The target is a putative integron gene cassette protein from bacteria.

Target sequence: MESTVKKHINLHVAGASSGQTQPVEVEEVGPDLYRVLFSPGLVEGTAAGDLIRITDVSSGSFEVIEHGGNVSVKWAADSPVGHSLAKADDLLTRLGSRRDGAIAEAAVWTIPVSVGFHAIETQMAQVVALIPGSQWWYGNVYDHAGKPLNWW

Starting minibinder sequence: MSERDREIVEEARAAAREAWRRIASGEEPPPPEVREAVERALRRLEENGIEDPTLRLMLSAALRRLR

Computed backbone of the complex, before any changes:
């Protein structure tokens, strides 16, 4: 029975001291409890499938209550990536990836953590090679101090 | 975007490139100067009101790896 409501909530954009938020599509599962439906590109610390709790509505602060088994993998460049997006998608298809977002210069994919970090890193080395000078990182593997979160 | 803004952005991009080069090498923790350059770049983007969320994410993600 579908008793949940799909909606957008505003989550804090990492590194933004101005209080910038990004709307994130979620499924409400209780008071201040939401399941993330698509990995956000500008929000760090969560990925599709996670159960999160909003801790401050005005700032968009949240905590992850339960990890959903996916990593978010982000790619960014100094120039538009659109001409290479289809090839990047193809390189990641074998990992069971889903592209959850893109803007002109960046993209984010959701990949099951069960694939393994080595396989993800091997393919992402090829993705960044599509655009020299581009970079990639995980959105939900390290905490603020750079320590692995070890939820996997 | 002004000439000053362009200079700040290019400096931030250079800091990001160096930080990520060091991270990708996978060897020892990089010199503190690399982390300090990333921190300075983030501060300058903020102080000058430069709207570049992707660049800020690249810098902040690098900073998490450099700690």
């Amino acid at each position: 029975m579908e008793s949940t409501v799909k909606k957008h909530i505003n989550l804090h954009v990492a590194g933004a001291s101005s209080g910038q938020t990004q709307p994130v599509e979620v499924e409400e599962v209780g008071p201040d409890l939401y399941r993330v439906l698509f990995s956000p590109g500008l929000v760090e610390g969560t990925a599709a499938g996670d159960l999160i709790r909003i801790t401050d509505v005005s700032s968009g602060s949240f905590e992850v209550i339960e990890h959903g088994g996916n990593v978010s993998v982000k790619w960014a460049a100094d120039s538009p990536v659109g001409h290479s997006l289809a090839k990047a998608d193809d390189l990641l298809t074998r990992l069971g990836s889903r592209r959850d977002g893109a803007i002109a210069e960046a993209a984010v994919w959701t990949i099951p953590v069960s694939v393994g970090f080595h396989a993800i890193e091997t393919q992402m080395a090829q993705v960044v090679a599509l655009i020299p000078g581009s970079q990639w990182w995980y959105g939900n593997v390290y905490d603020h101090a750079g320590k692995p979160l070890n939820w996997w | 975007m002004s000439e000053r803004d362009r200079e700040i952005v290019e400096e931030a991009r250079a800091a990001a490139r160096e930080a990520w080069r060091r991270i990708a090498s996978g060897e020892e923790p990089p010199p503190p100067e690399v982390r300090e350059a990333v921190e300075r770049a983030l501060r300058r983007l903020e102080e000058n009101g430069i709207e570049d969320p992707t660049l800020r994410l690249m810098l902040s993600a690098a900073l998490r790896r450099l700690r």

All structures and outcomes here are computed, not measured by experiment.

The starting design is the first template. Its Arg13 forms a salt bridge with target Asp78, while its Ala61 and Arg67 touch target Trp137 and Ala145, respectively. Is R13A+A61I+R67K predicted to bind more strongly?

No, it is predicted to bind more weakly. The variant cannot be placed reliably on the target. Losing the salt bridge may matter, but this step does not separate the mutations.

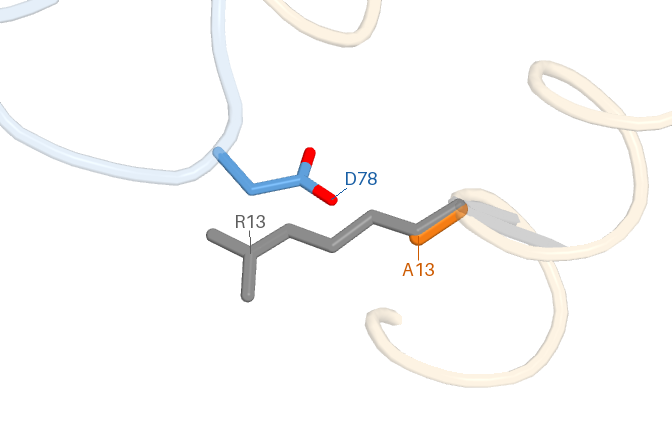
R13A is overlaid on the template's pose near target Asp78, with the old side chain gray, the new one orange and the target blue. Only one of the repeated predictions is pictured each time, with dashes for its possible hydrogen bonds; the text counts only contacts that most of the models share.

Binder Leu57 rests against target Leu42, Glu44 and Trp137, binder Arg65 against target Tyr142, and binder Arg13 against Asp78. Is R13N+L57V+R65W a good or bad idea for binding?

A bad idea: predicted binding drops. No dependable pose emerges, so the lost charges, the shorter valine and the bulky tryptophan all remain possible causes.

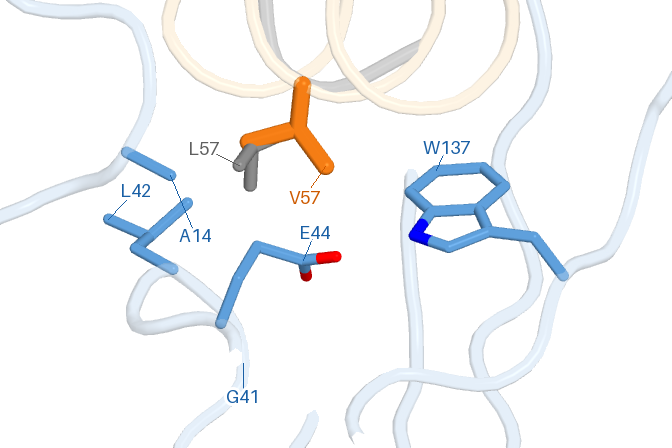
L57V is overlaid on the template's pose beside target Leu42, Glu44 and Trp137.

Glu46, in the binder's second helix, hydrogen-bonds to target Ser17. True or false: E46D costs some binding.

False; predicted binding is retained, and the template stays. Asp46 bonds to Ser17, including its backbone, so the shorter acid seems an adequate substitute. Elsewhere, binder Arg64 loses contact with target His144.

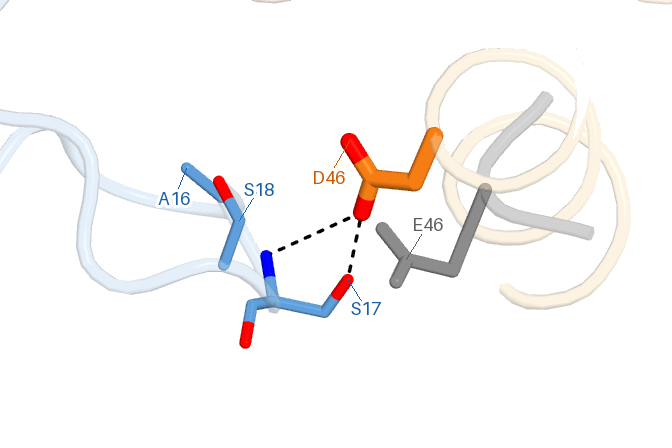
E46D is shown with target Ala16, Ser17 and Ser18.

Thr54, in the binder's third helix, grazes target Ala76, Ile103, Glu105 and Ala106. Is T54P affinity-enhancing, affinity-reducing or neutral?

Affinity-reducing, in the prediction, with no trustworthy pose. Such faint contacts explain little, but proline lacks a backbone amide hydrogen and may distort this part of the helix.

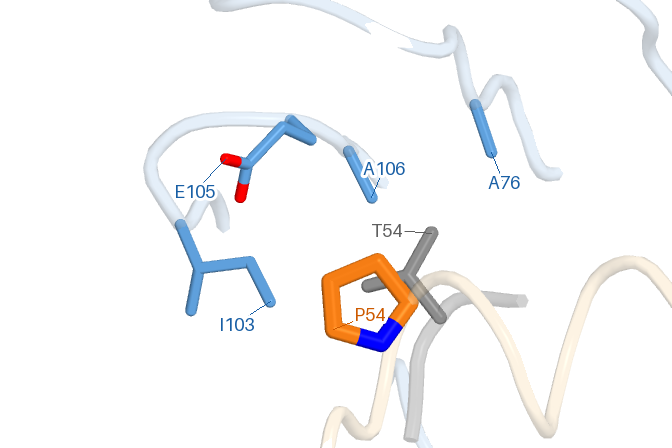
T54P is shown with target Ala76, Ile103, Glu105 and Ala106.

R65V replaces the third-helix arginine lying against target Tyr142. Does it belong under stronger binder, weaker binder or no change?

Weaker binder, as computed, and its placement is uncertain. Valine may be too short to reach the tyrosine ring, and its branched side chain suits helices poorly.

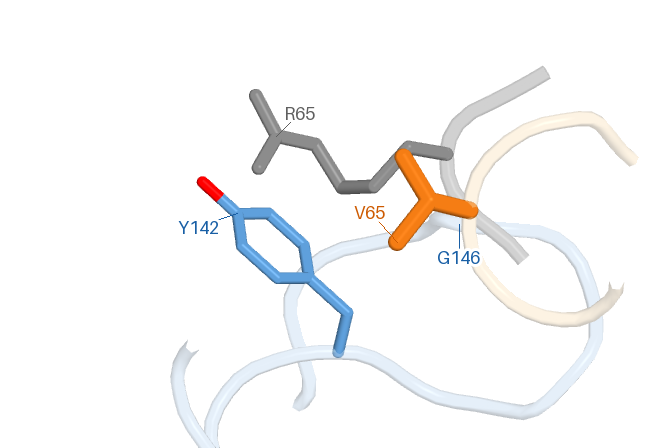
R65V is shown with target Tyr142 and Gly146.

E46R reverses the charge of the binder residue bonded to target Ser17. Is it predicted to bind more strongly?

No, it appears comparable and is not kept. Arg46 only brushes Ser17, which suggests that the hydrogen bond contributes little and that either charge is tolerated here.

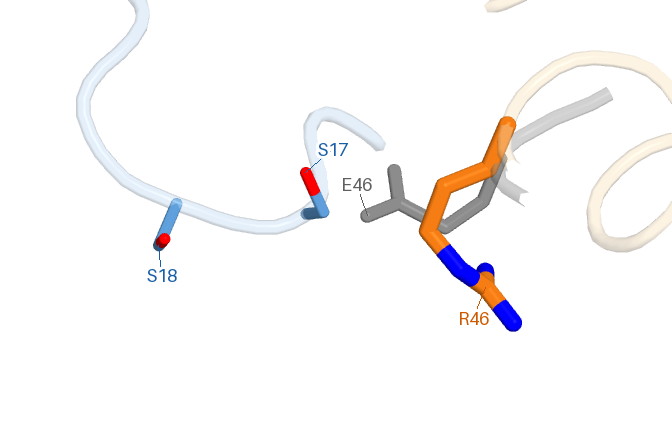
E46R is shown with target Ser17 and Ser18.

Binder Pro53 and Leu57 both touch target Leu42, with Leu57 also reaching Glu44 and Trp137. Binder Arg64 forms a salt bridge with target Glu44, touches Asp143 and His144, and shares a backbone hydrogen bond with Gly146. Is P53E+L57G+R64N a good or bad idea?

A bad idea; modelled binding falls, and no clear pose is found. Lost nonpolar surface, a lost charge pair or a helix loosened by glycine could each contribute.

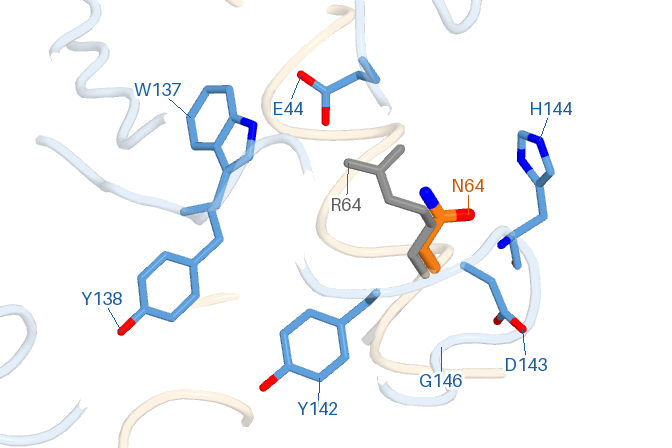
R64N is overlaid on the template's pose near target Glu44, Asp143, His144 and Gly146.

True or false: R13A alone, removing a first-helix salt bridge to target Asp78, costs some binding.

True, predicted binding is lost in part. The bound arrangement is unresolved, but a long, positive side chain seems valuable beside this acid. This mutation could account for the first step's result.

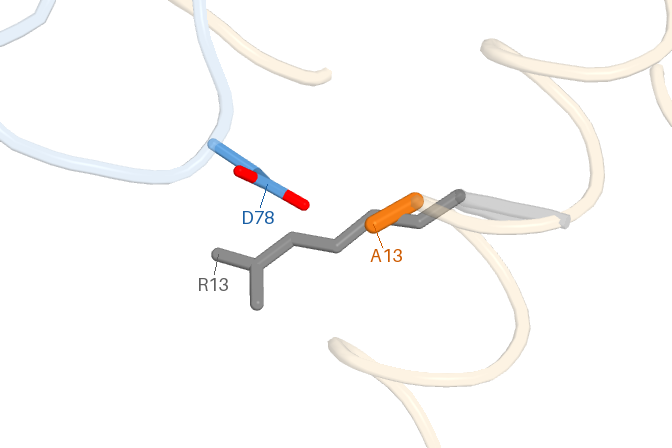
R13A is shown with target Asp78.

Ala62, in the binder's third helix, has no lasting contact with the target. Is A62L affinity-enhancing, affinity-reducing or neutral?

Affinity-enhancing, by prediction, and the variant becomes the template. Leu62 reaches target Gln135, probably covering strand surface that alanine leaves exposed. Binder Trp20 trades target Trp137 for Trp136 and a hydrogen bond to the Ser134 backbone. Binder Arg56 gains contact with target Ala16, while binder Glu46 lets go of Ser17.

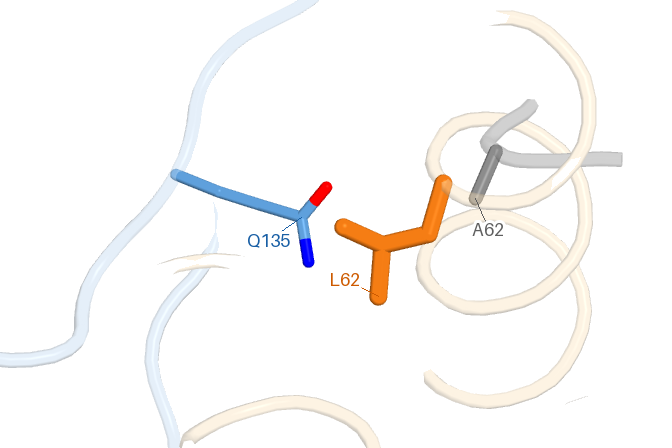
A62L is shown with target Gln135.

In this template, Arg13 touches target Asp78, Glu46 and Arg56 touch target Ala16, and Arg56 hydrogen-bonds to target Gln20. Does R13K+E46I+R56N give a stronger binder, a weaker binder or no change?

A weaker binder, as modelled. Lys13 still meets Asp78, Ile46 meets target Ser17, and Asn56 bonds to the backbone of target Gly15. Binder Glu51 gains a bond to Ser17 and binder Trp20 reaches target Gly133, but Trp20 and Arg65 lose their links to target Trp136. The new contacts apparently fail to repay the losses, though no single mutation can be blamed.

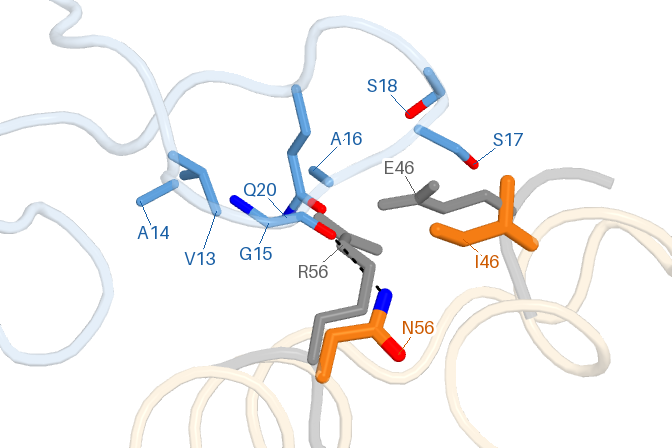
R56N and E46I are shown with target Gly15, Ala16, Ser17 and Gln20.

The template's Arg65 bonds to the backbone of target Trp136, its Leu57 sits among target Ala14, Leu42, Glu44 and Trp137, and its Arg13 meets Asp78. Is R13K+L57Y+R65P predicted to bind more strongly?

No, it is predicted to bind far more weakly, without a credible pose. Tyrosine may crowd the leucine's site, and proline may break the third helix.

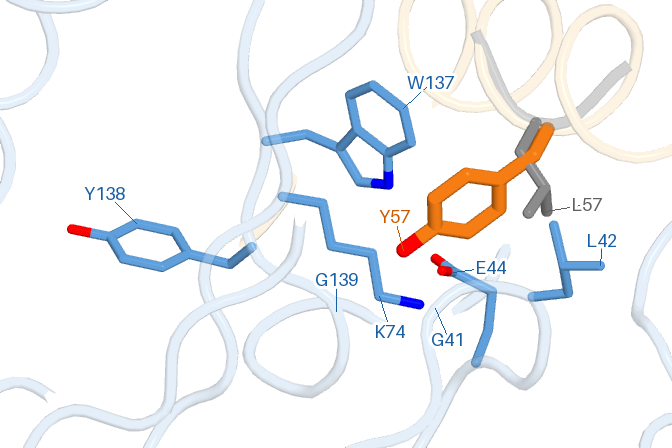
L57Y is overlaid on the template's pose among target Leu42, Glu44, Lys74 and Trp137.

Binder Met58 lies against target Ala76, Gln135 and Trp137. Earlier in that helix, Pro53 meets target Leu42, and Arg56 meets target Ala16 and Gln20. Is P53G+R56S+M58I a good or bad idea?

A bad idea; expected binding drops steeply, and the new contacts cannot be trusted. Glycine's flexibility, serine's short reach and isoleucine's branching are all plausible causes.

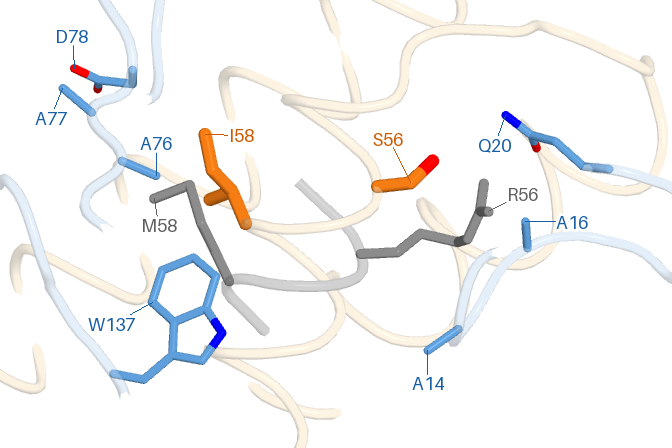
M58I and R56S are shown with target Ala16, Gln20, Ala76 and Trp137.

Trp20, in the binder's first helix, touches target Val128, Ser134, Gln135 and Trp136 and bonds to the Ser134 backbone. True or false: W20L costs some binding.

True, computed binding declines. Leu20 keeps only the Gln135 contact, and binder Arg65 loses its bond to Trp136. Leucine lacks tryptophan's broad ring and hydrogen-bond donor, which probably explains the cost in this template.

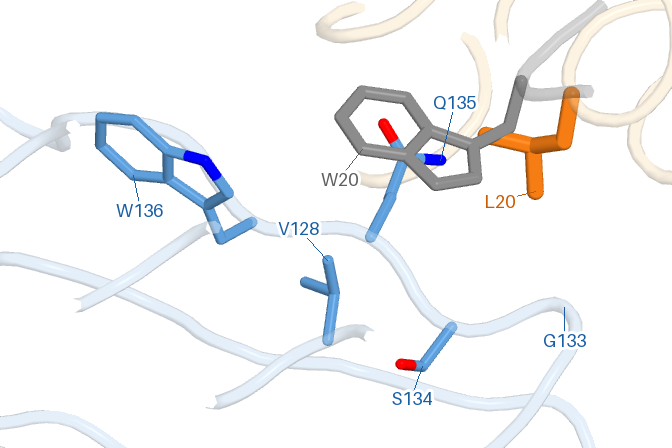
W20L is shown with target Val128, Ser134, Gln135 and Trp136.

The binder's loop residues Glu51 and Arg67 respectively skim target Gln20 and touch target Ala145, while its Arg56 engages Ala16 and Gln20. Is E51K+R56D+R67M affinity-enhancing, affinity-reducing or neutral?

Strongly affinity-reducing, in the prediction, with no settled pose. A short acid may be unable to replace arginine's bond to Gln20, although the other mutations may share the blame.

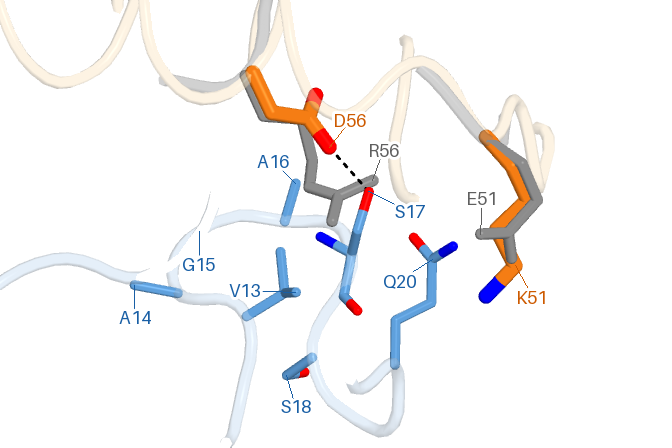
R56D and E51K are shown with target Ala16, Ser17 and Gln20.

R56L changes only the binder arginine that touches target Ala16 and bonds to Gln20. Stronger binder, weaker binder or no change?

A much weaker binder, as computed, and one that cannot be positioned with confidence. Leucine's side chain cannot hydrogen-bond to this target loop. Since variants carrying asparagine, serine or aspartate here also lose ground, reach may matter along with polarity.

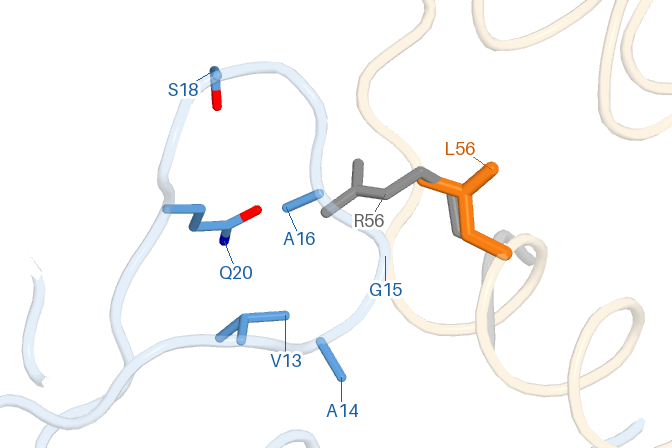
R56L is shown with target Gly15, Ala16 and Gln20.

Binder Trp20 covers target Val128 and Ser134 through Trp136, binder Pro53 meets Leu42, and binder Met58 meets Ala76, Gln135 and Trp137. Is W20L+P53G+M58I predicted to bind more strongly?

No, predicted binding is far weaker, and the pose is unreliable. The loss exceeds that of W20L alone, suggesting that P53G, M58I or both add harm.

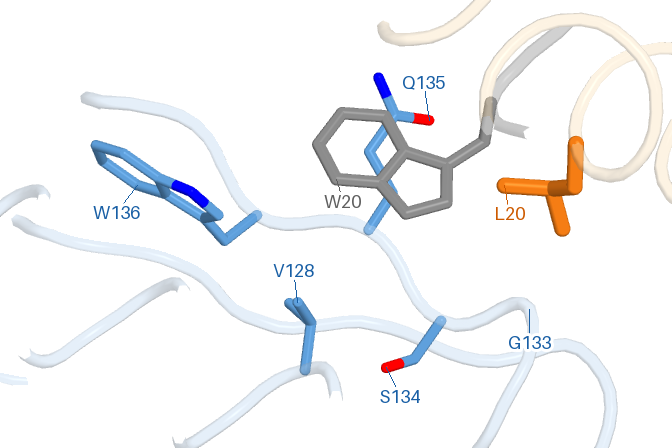
W20L is shown beside target Val128, Gly133, Ser134, Gln135 and Trp136.

Arg22, in the binder's first helix, makes no stable target contact, whereas its Trp20 lies along target Ser134 through Trp136 and its Met58 against Ala76, Gln135 and Trp137. Is W20L+R22Y+M58R a good or bad idea?

A good idea: predicted affinity rises greatly, and all three mutations enter the template. Arg58 keeps methionine's contacts and adds a salt bridge to target Asp78, plus hydrogen bonding to Gln135 that also involves backbone. Leu20 touches Gln135, Tyr22 finds no steady partner, and binder Arg65 loses its bond to Trp136. Because W20L alone is unfavorable, M58R is the likeliest source of the gain, but no variant isolates it from R22Y.

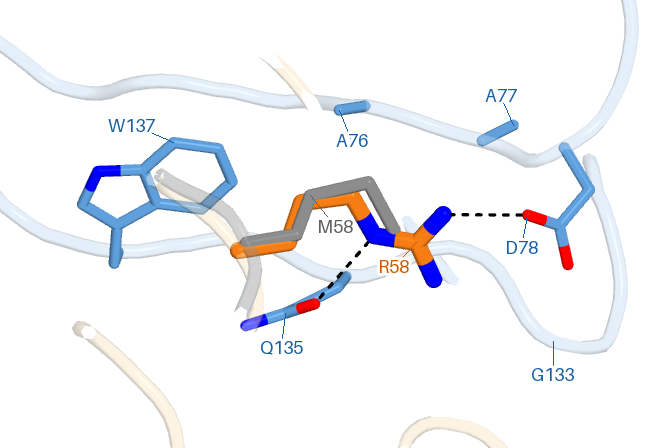
M58R is shown with target Ala76, Asp78, Gln135 and Trp137.

The best design overall carries W20L+R22Y+M58R+A62L and is predicted to bind far more strongly than the start, with a confidently modelled interface.

Final sequence: MSERDREIVEEARAAAREALRYIASGEEPPPPEVREAVERALRRLEENGIEDPTLRLRLSALLRRLR

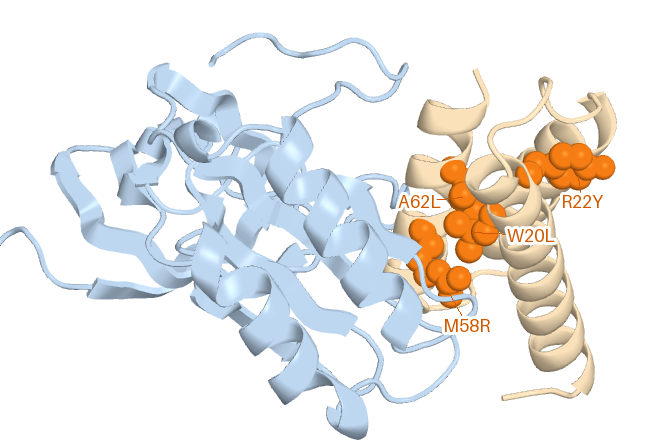
The final complex shows the target in pale blue and the binder in pale orange, with side chains that differ from the start as orange spheres.

The predictions favor a binder whose third helix lays nonpolar side chains on the target: Pro53 and Leu57 against target Leu42, Leu57 and Ala61 against target Trp137, and Leu62 against target Gln135. They also favor long, positive side chains at the target's acids, with binder Arg13, Arg17 and Arg58 around Asp78 and binder Arg64 at Glu44. Arginine seems to suit position 58 because its stem fills methionine's role while its tip adds polar bonds.

Binder position 46 accepts either charge, and leucine at position 20 succeeds only alongside R22Y+M58R. Arg56 and Arg65 are best kept: neither is among the final design's main contacts, but replacing them with leucine and valine, respectively, lowers predicted binding in earlier templates. The predictions also argue against trimming Arg13 to alanine and against proline at position 54. Less directly, from combined mutations, they disfavor resizing Leu57, placing isoleucine at 58, or introducing glycine or proline elsewhere in the third helix.